# Fitting a helical minibinder to the MAM domain of apical endosomal glycoprotein

How does a helix grip a surface made of β-strands and loops? An exposed strand offers backbone amides and carbonyls, but a helix has already spent most of its own on internal hydrogen bonds. Its side chains have to supply the partners, while covering enough nonpolar surface to make leaving water worthwhile.

That is the problem posed by this site on the MAM domain of human apical endosomal glycoprotein. The binder has 63 residues, with two helices and an N-terminal loop. All structures and binding effects here are model predictions, so experiments might show something different.

Target sequence: FACDFEQDPCGWRDISTSGYSWLRDRAGAALEGPGPHSDHTLGTDLGWYMAVGTHRGKEASTAALRSPTLREAASSCKLRLWYHAASGDVAELRVELTHGAETLTLWQSTGPWGPGWQELAVTTGRIRGDFRVTFSATRNATHRGAVALDDLEFWDCGL

Starting binder: GDLDVEAIMLNAMEQFMKQMRRAQEQAKGEEEKKDMEKIMKPFQQRMQQYQDLAERYAEEEQQ

The predicted pose of the binder on its target:
């Protein structure tokens, strides 16, 4: 259950409530600014990934990208992804698990951000029943908040 | 309960150690201290969130 974004978002949905939101994008189209200059999958400016759309606002904003609903998780289930964030542009990145009425933060970072694409692996453990995962990027009011995601994979999650 | 709180806690601890190591490698002195604090505080909040869930699961089993 993996998405390299080369054809479509594979059921991942932008659930942002502001103009700071996720779009399927390509490095060549975002030639200016702090975003990645190549995607992770192909390593070229011709590959596709999910990126936070650039909107100028005076208020802090969160862009949220939510997975399709998964039915259950085996004990070894993990979300593996690659992210790209420029220093100073992003206040926080988060991975949240939603199961029924429960929402838990599984991973969070306020930086420092490494150079280039960074790998993240988040283990969920055994889950009984339906769940979703949300990746969120929060920007400060004065920043564009360039963030990209590629190669999102739910690894070993089926029973 | 439906979520494996122990597994979630172990994952959070692994990620915390990785983040702390990276912060130590990338900065020194006062900047390192600030970077580590920015990692420590949210980690403590997550661990509290997980502990609260485990307590709710325990209460539900007694009903």
């Amino acid at each position: 259950f993996a998405c390299d974004f080369e054809q479509d978002p594979c059921g991942w949905r932008d659930i942002s409530t502001s103009g700071y939101s996720w779009l399927r994008d390509r490095a060549g189209a975002a030639l200016e600014g702090p975003g990645p200059h190549s995607d992770h999958t192909l390593g070229t400016d011709l590959g596709w990934y999910m990126a936070v759309g650039t909107h100028r606002g005076k208020e802090a904003s969160t862009a949220a990208l939510r997975s399709p609903t998964l039915r259950e998780a085996a004990s070894s289930c993990k979300l593996r992804l690659w992210y790209h964030a420029a220093s100073g542009d992003v206040a926080e990145l988060r991975v949240e698990l939603t199961h029924g009425a429960e929402t838990l933060t599984l991973w969070q970072s306020t930086g420092p951000w490494g150079p280039g694409w960074q790998e993240l692996a988040v283990t969920t453990g055994r889950i009984r029943g339906d769940f979703r995962v949300t990746f969120s990027a929060t920007r400060n009011a004065t920043h564009r908040g360039a963030v990209a995601l590629d190669d999102l994979e739910f690894w070993d999650c089926g029973l | 309960g439906d979520l494996d709180v122990e597994a979630i806690m172990l994952n959070a601890m692994e990620q915390f150690m990785k983040q702390m190591r990276r912060a130590q490698e990338q900065a020194k002195g006062e900047e390192e201290k600030k970077d580590m604090e920015k990692i420590m505080k949210p980690f403590q909040q997550r661990m509290q969130q997980y502990q609260d869930l485990a307590e709710r699961y325990a209460e539900e089993e007694q009903q």

Each design mutates the incumbent, the best binder so far, and is compared with it. Target residues are always labelled as such; the rest belong to the binder.

## Design 1: L3Y/Q15M

L3, in the N-terminal loop, rests against target L97, H99 and I127, and Q15 in helix 1 lies on target W107. If the binder is edited by L3Y/Q15M, it is predicted to bind far less strongly.

No reliable bound arrangement emerges. Tyrosine may be too bulky for the leucine's place, but either mutation could be responsible.

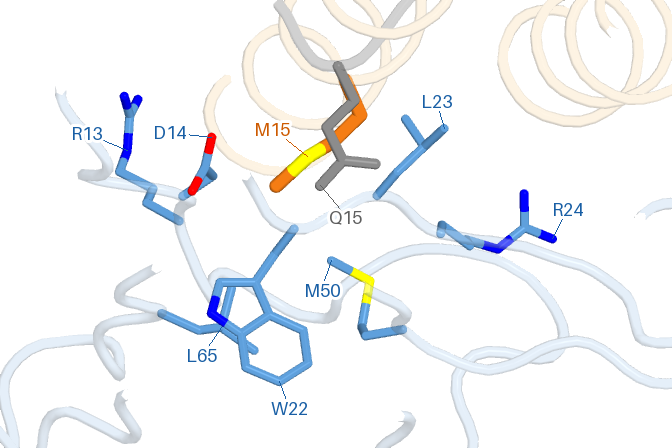
Q15M near target W22, L23 and M50, with the old binder overlaid on the new pose; the old side chain is gray, the new one orange and target residues blue. The close-ups each come from a single predicted structure, whose polar contacts are dashed; the discussion ignores those that don't recur across predictions.

## Design 2: A27L/P42I

A27, in the loop between the helices, has no lasting target contact, while P42 in helix 2 touches target Q108. What A27L/P42I does, basically, is boost predicted binding slightly, making this the incumbent.

L27 reaches target P112, and I42 stays on target Q108. R22 gains a hydrogen bond to target Q118 and R46 one to the target L106 backbone, while N11 loses its bond to target T123. Covering the target's proline ring could help, as could removing a proline from the binder's helix.

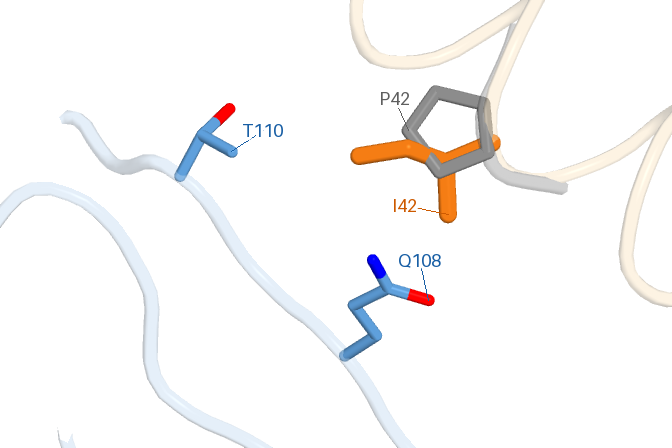
P42I beside target Q108 and T110.

## Design 3: Q26I/K38Q/R46T

Q26 in helix 1 sits on target P112. In helix 2, K38 grazes target T110, and R46 contacts target T105 and hydrogen-bonds to the target L106 backbone. The model says Q26I/K38Q/R46T leaves the interface about as strong as before, so the incumbent stays.

I26 keeps the proline contact and Q38 settles onto target T110, but the short T46 only brushes target T105. Gains elsewhere, including a salt bridge from D2 to target R128, may offset the arginine's lost contacts.

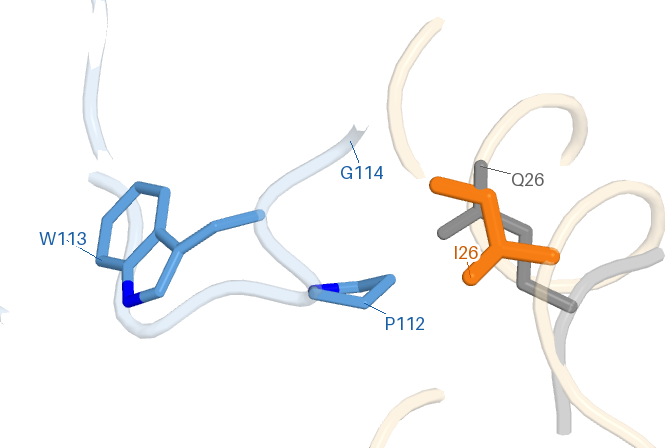
Q26I beside target P112, W113 and G114.

## Design 4: D4A/I42K

D4 lies against target G125 and R126, pairing backbone to backbone with the latter, and I42 touches target Q108. The complex bearing D4A/I42K is predicted to be far looser than the incumbent's.

The model cannot place this binder with confidence. Alanine can still make a backbone bond, so likelier causes are losing a negative charge beside a target arginine or putting a charge at packing position 42.

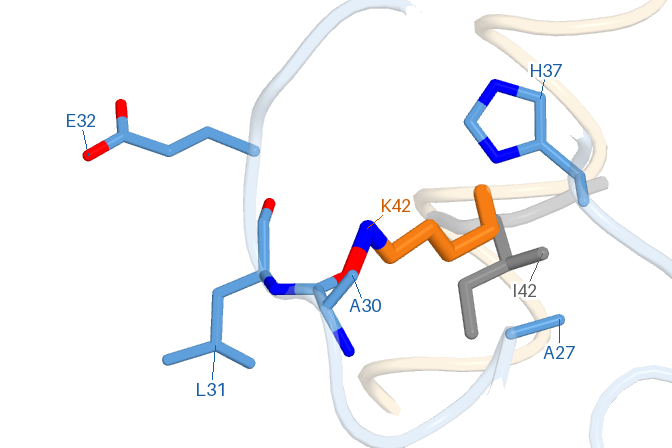
I42K near target L31, E32 and H37, with the old binder overlaid on the new pose.

## Design 5: Q15W/Q19T

Both helix 1 glutamines hydrogen-bond to the target backbone, Q15 at target L106 and Q19 at target Q108; Q15 also touches target W107. In the model, Q15W/Q19T likely disfavors complex formation.

W15 takes over the bond to target Q108, but T19 makes no stable contact, and R22 and Q26 lose their holds on target Q118 and P112. Threonine may be too short, or the large indole may displace the helix.

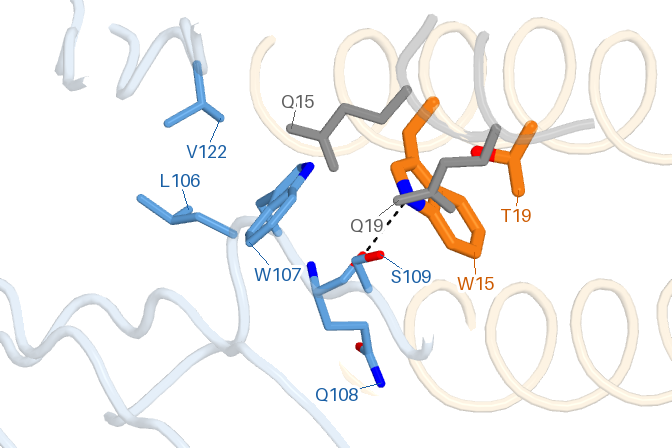
Q15W/Q19T beside target L106, W107, Q108 and V122.

## Design 6: E6P/Q26L/E59R

E6, early in helix 1, and E59, late in helix 2, have no persistent target contacts; Q26 rests on target P112. Taken alone, the E6P/Q26L/E59R variant may well bind slightly more tightly, according to the prediction, and it becomes the incumbent.

L26 covers target P112, while P6 and R59 stay off the target. N11 regains its bond to the target T123 backbone, though Q49 loses one to target T103. Leucine plausibly suits the nonpolar ring, but changes in charge or stiffness could also contribute.

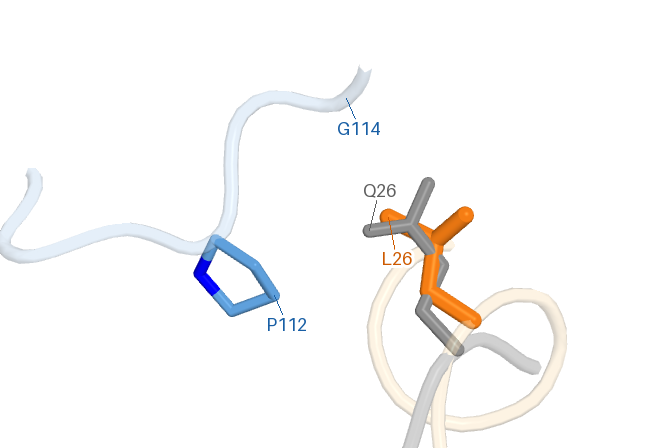
Q26L beside target P112 and G114.

## Design 7: R46I/R56K

Along helix 2, R46 bonds to the target L106 backbone and R56 forms a salt bridge with target E102. If the binder is edited by R46I/R56K, it is expected to bind far less strongly.

There is no dependable pose to inspect. Isoleucine puts a purely nonpolar group beside polar backbone, and lysine keeps the charge but loses arginine's two-pronged geometry. Either could matter.

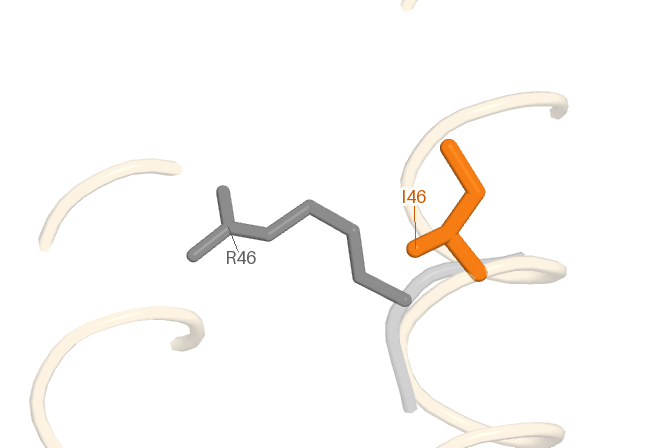
R46I, with the old binder overlaid on the new pose and no target residue near enough to draw.

## Design 8: Q15H/Q45R

Q15 touches target W107 and bonds to the target L106 backbone, whereas Q45 in helix 2 has no regular target partner. What Q15H/Q45R does, basically, is reduce predicted binding sharply.

The binder's placement becomes uncertain, so contacts cannot explain the loss, and this pair alone does not say which mutation causes it.

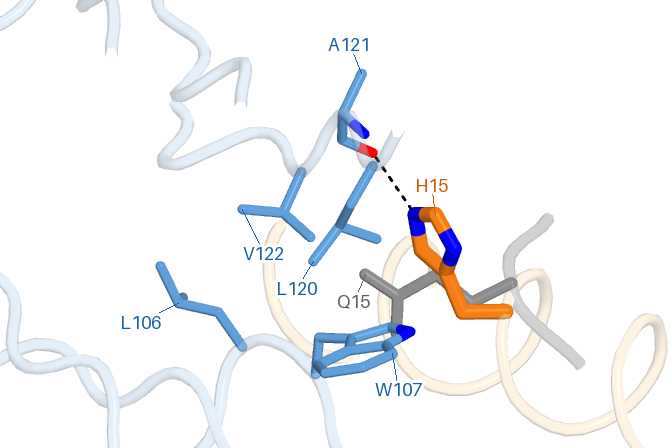
Q15H beside target L106, W107, L120, A121 and V122.

## Design 9: D2W/I8V

D2 lies against target H99 and R128 and pairs with the latter's backbone. I8 in helix 1 skims target L104, L106 and T124. The model says D2W/I8V greatly weakens the interface.

No convincing complex forms. A small acid probably suits a spot beside histidine and arginine better than a bulky indole does, although shortening residue 8 may also cost something.

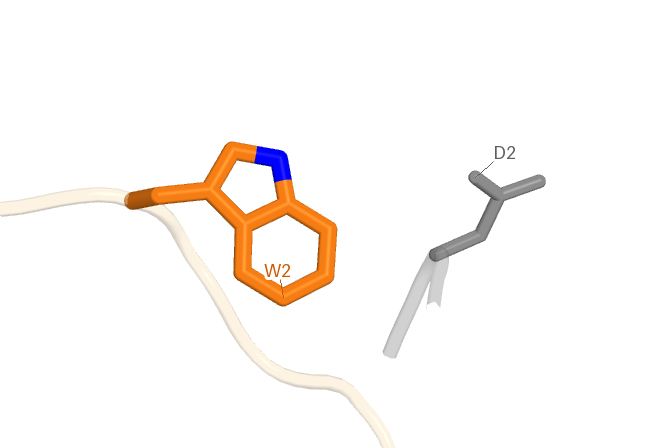
D2W, with the old binder overlaid on the new pose and no target residue within drawing range.

## Design 10: Q15R/I42S

Q15 engages target L106 and W107, and I42 leans on neighboring target Q108. The modelled complex bearing Q15R/I42S is likely far looser than the incumbent's.

Its geometry is unresolved. This is the second large loss involving a polar replacement for I42, which hints that the position needs nonpolar surface, but a long, charged residue at 15 is also suspect.

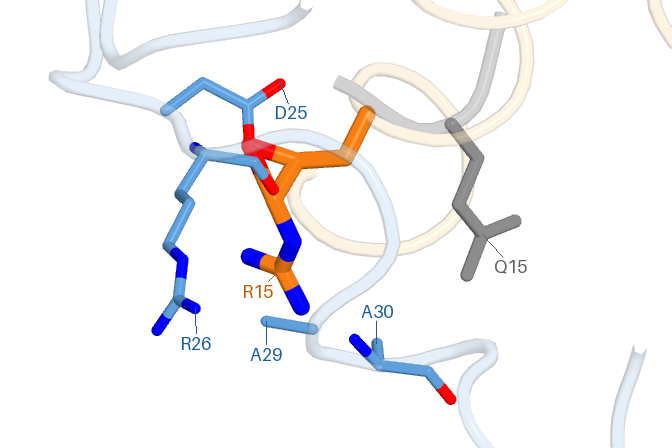
Q15R near target D25, R26, A29 and A30, with the old binder overlaid on the new pose.

## Design 11: I8L/R46I

I8 lightly touches target L104, L106 and T124, and R46 bonds to the target L106 backbone. I8L/R46I is predicted to strongly disfavor complex formation.

The model finds no trustworthy pose. I8L is a conservative swap and R46I has now appeared in two large losses, so suspicion falls on the latter.

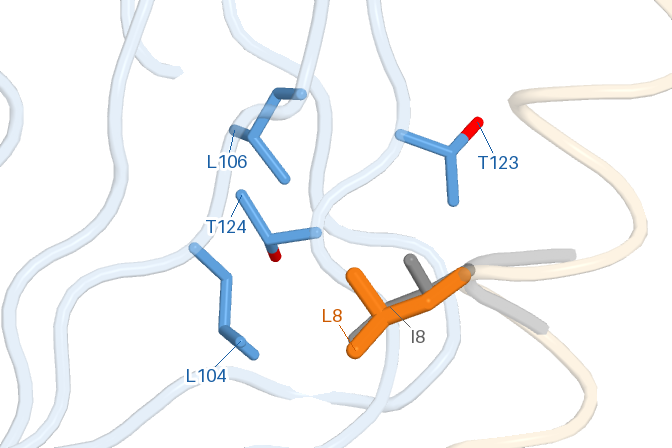
I8L beside target L104, L106, T123 and T124.

## Design 12: A7S/Q15F

A7 in helix 1 just reaches target G125, while Q15 meets target W107 and the target L106 backbone. Taken alone, the A7S/Q15F variant may well bind as tightly as the incumbent in the model, and it is not carried forward.

S7 remains marginal, while F15 spreads over target W107, L120 and V122. That nonpolar packing may repay the glutamine's lost hydrogen bond. R46 also loses its bond to target L106, suggesting that this particular bond is dispensable.

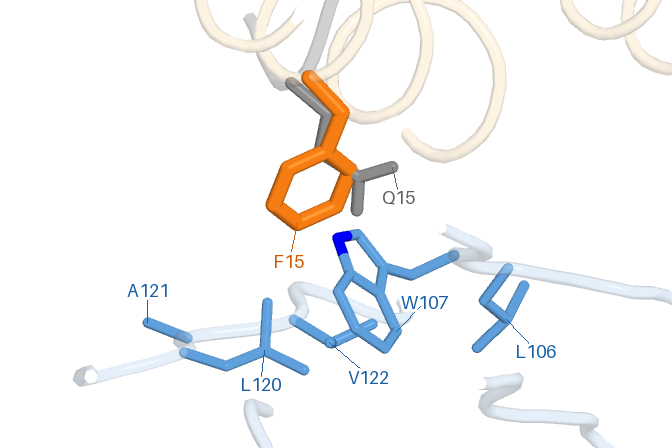
Q15F among target W107, L120, A121 and V122.

## Design 13: D35W/Q49H

Both helix 2 residues make only glancing contact, D35 with target G111 and P112, and Q49 with target T105. If the binder is edited by D35W/Q49H, it is predicted to bind about as strongly, so the incumbent stands.

W35 covers target T110, G111 and P112 and bonds to the glycine's backbone, while H49 meets target L104. D4, however, stops packing against target R126. Added contact need not improve a design, perhaps because gains at one end cost fit at the other.

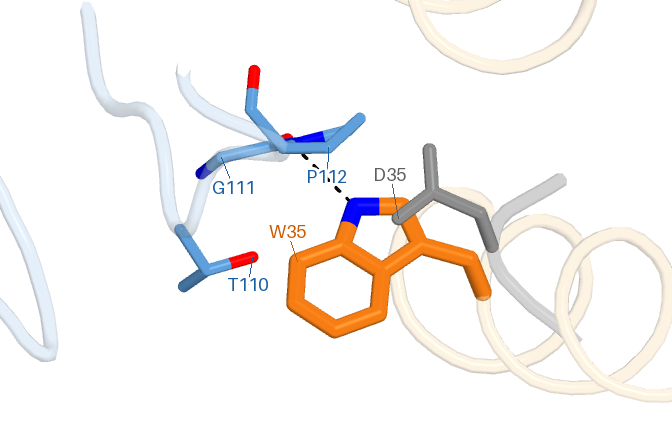
D35W beside target T110, G111 and P112.

## Design 14: D35M/K41Q/R46I

In helix 2, D35 brushes target G111 and P112, K41 has no stable target contact, and R46 bonds to the target L106 backbone. What D35M/K41Q/R46I does, basically, is cut predicted binding severely.

The binder has no well-defined position. R46I has now fared badly with three different sets of partners. Since threonine was tolerated in design 3, polarity may matter more here than length or charge.

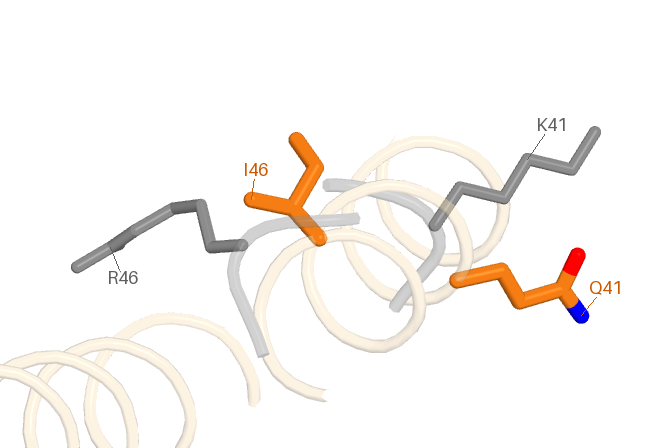
R46I and K41Q, with the old binder overlaid on the new pose and no target residue close enough to show.

## Design 15: A7Y/N11L/R56K

A7 grazes target G125, N11 in helix 1 touches target T123 and bonds to its backbone, and R56 pairs with target E102. The model says A7Y/N11L/R56K weakens the interface drastically.

No credible pose remains. Leucine cannot replace asparagine's hydrogen bond, tyrosine may crowd the target loop, and R56K features in a second large loss. These possibilities cannot be separated.

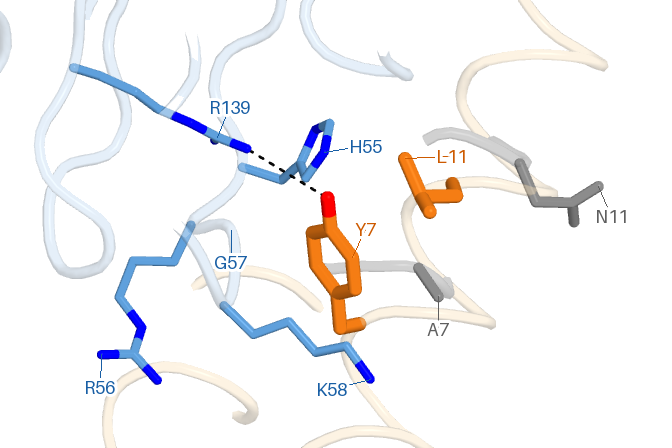
A7Y/N11L near target H55, R56, K58 and R139, with the old binder overlaid on the new pose.

## Design 16: I8L/Q15H

I8 sits loosely by target L104, L106 and T124; Q15 lies on target W107 and bonds to the target L106 backbone. The complex bearing I8L/Q15H is predicted to be tighter, and this design becomes the incumbent.

L8 keeps the same light contacts. H15 stays on target W107 but bonds to the target A121 backbone, plausibly combining ring packing with a polar anchor. R46 switches its hydrogen bond to target Q108, despite approaching the like charge of target R94. Both mutations appeared in earlier losses, which points toward their partners there, Q45R and R46I.

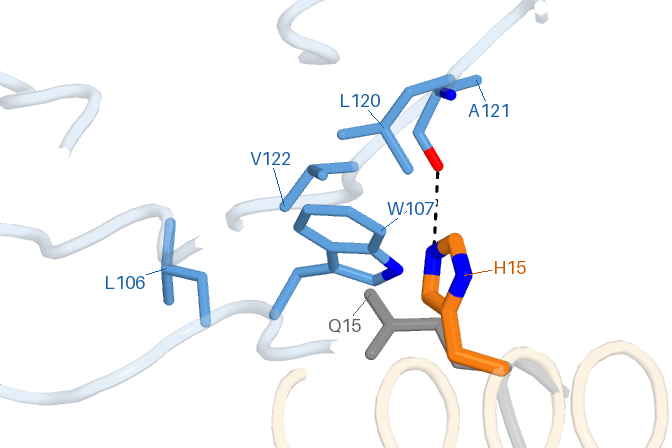
Q15H among target L106, W107, L120, A121 and V122.

## Design 17: H15Q/D52N

H15 contacts target W107 and the target A121 backbone, while D52 in helix 2 has no consistent target partner. By the model's account, H15Q/D52N likely disfavors complex formation.

Q15 still touches target W107 but lacks the bond to target A121. With L8 retained, this supports histidine as a source of the previous gain, although D52N could act indirectly.

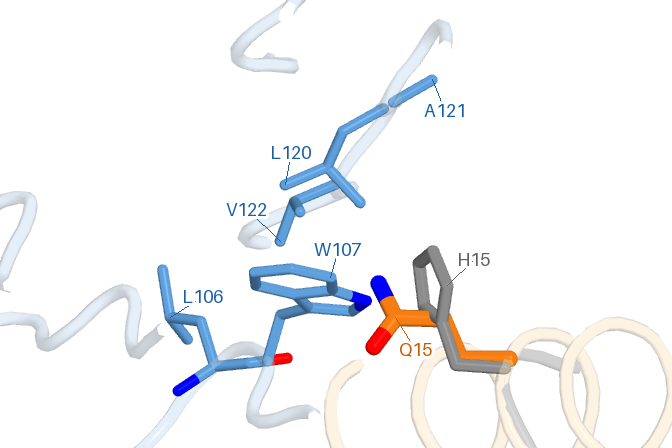
H15Q beside target L106, W107, L120, A121 and V122.

## What this target wants from a binder

The best binder overall is design 16. It carries E6P/I8L/Q15H/Q26L/A27L/P42I/E59R and is predicted to bind far better than the start, with a confidently modelled interface.

Final binder: GDLDVPALMLNAMEHFMKQMRRAQELLKGEEEKKDMEKIMKIFQQRMQQYQDLAERYAREEQQ

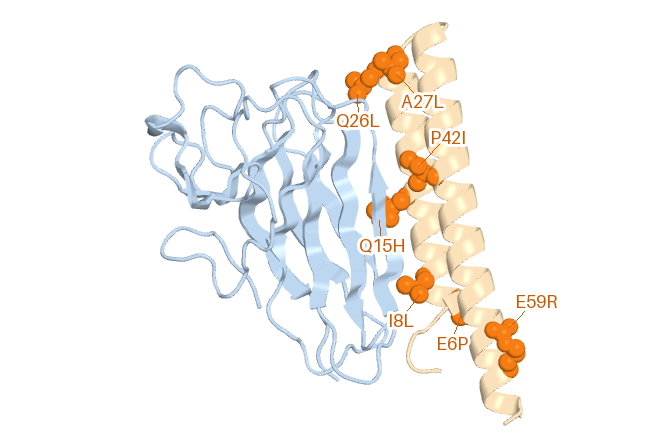
The final complex, with the target pale blue, the binder pale orange and side chains that differ from the start as orange spheres.

The predictions favor side chains that hydrogen-bond to the target's strand backbone: N11 to target L106 and T123, H15 to target A121, Q19 to target Q108, and Q49 and Y50 to target T105. At position 15, beside target W107, a compact ring that can also hydrogen-bond looks best.

Around that center, they favor aliphatic packing, with L3 against target L97, L104 and I127, L26 and L27 on target P112, and I42 on target Q108. Complementary charges sit at the edge, where D2 and D4 pair backbones with target R128 and R126, and R56 forms a salt bridge with target E102. Position 46 appears to need a polar side chain.

The clearest thing to avoid is isoleucine at 46. Polar residues at 42, large aromatics at 2 or 3, Q45R, R56K and replacing D4, N11 or Q19 also accompany predicted losses, though none was tested alone.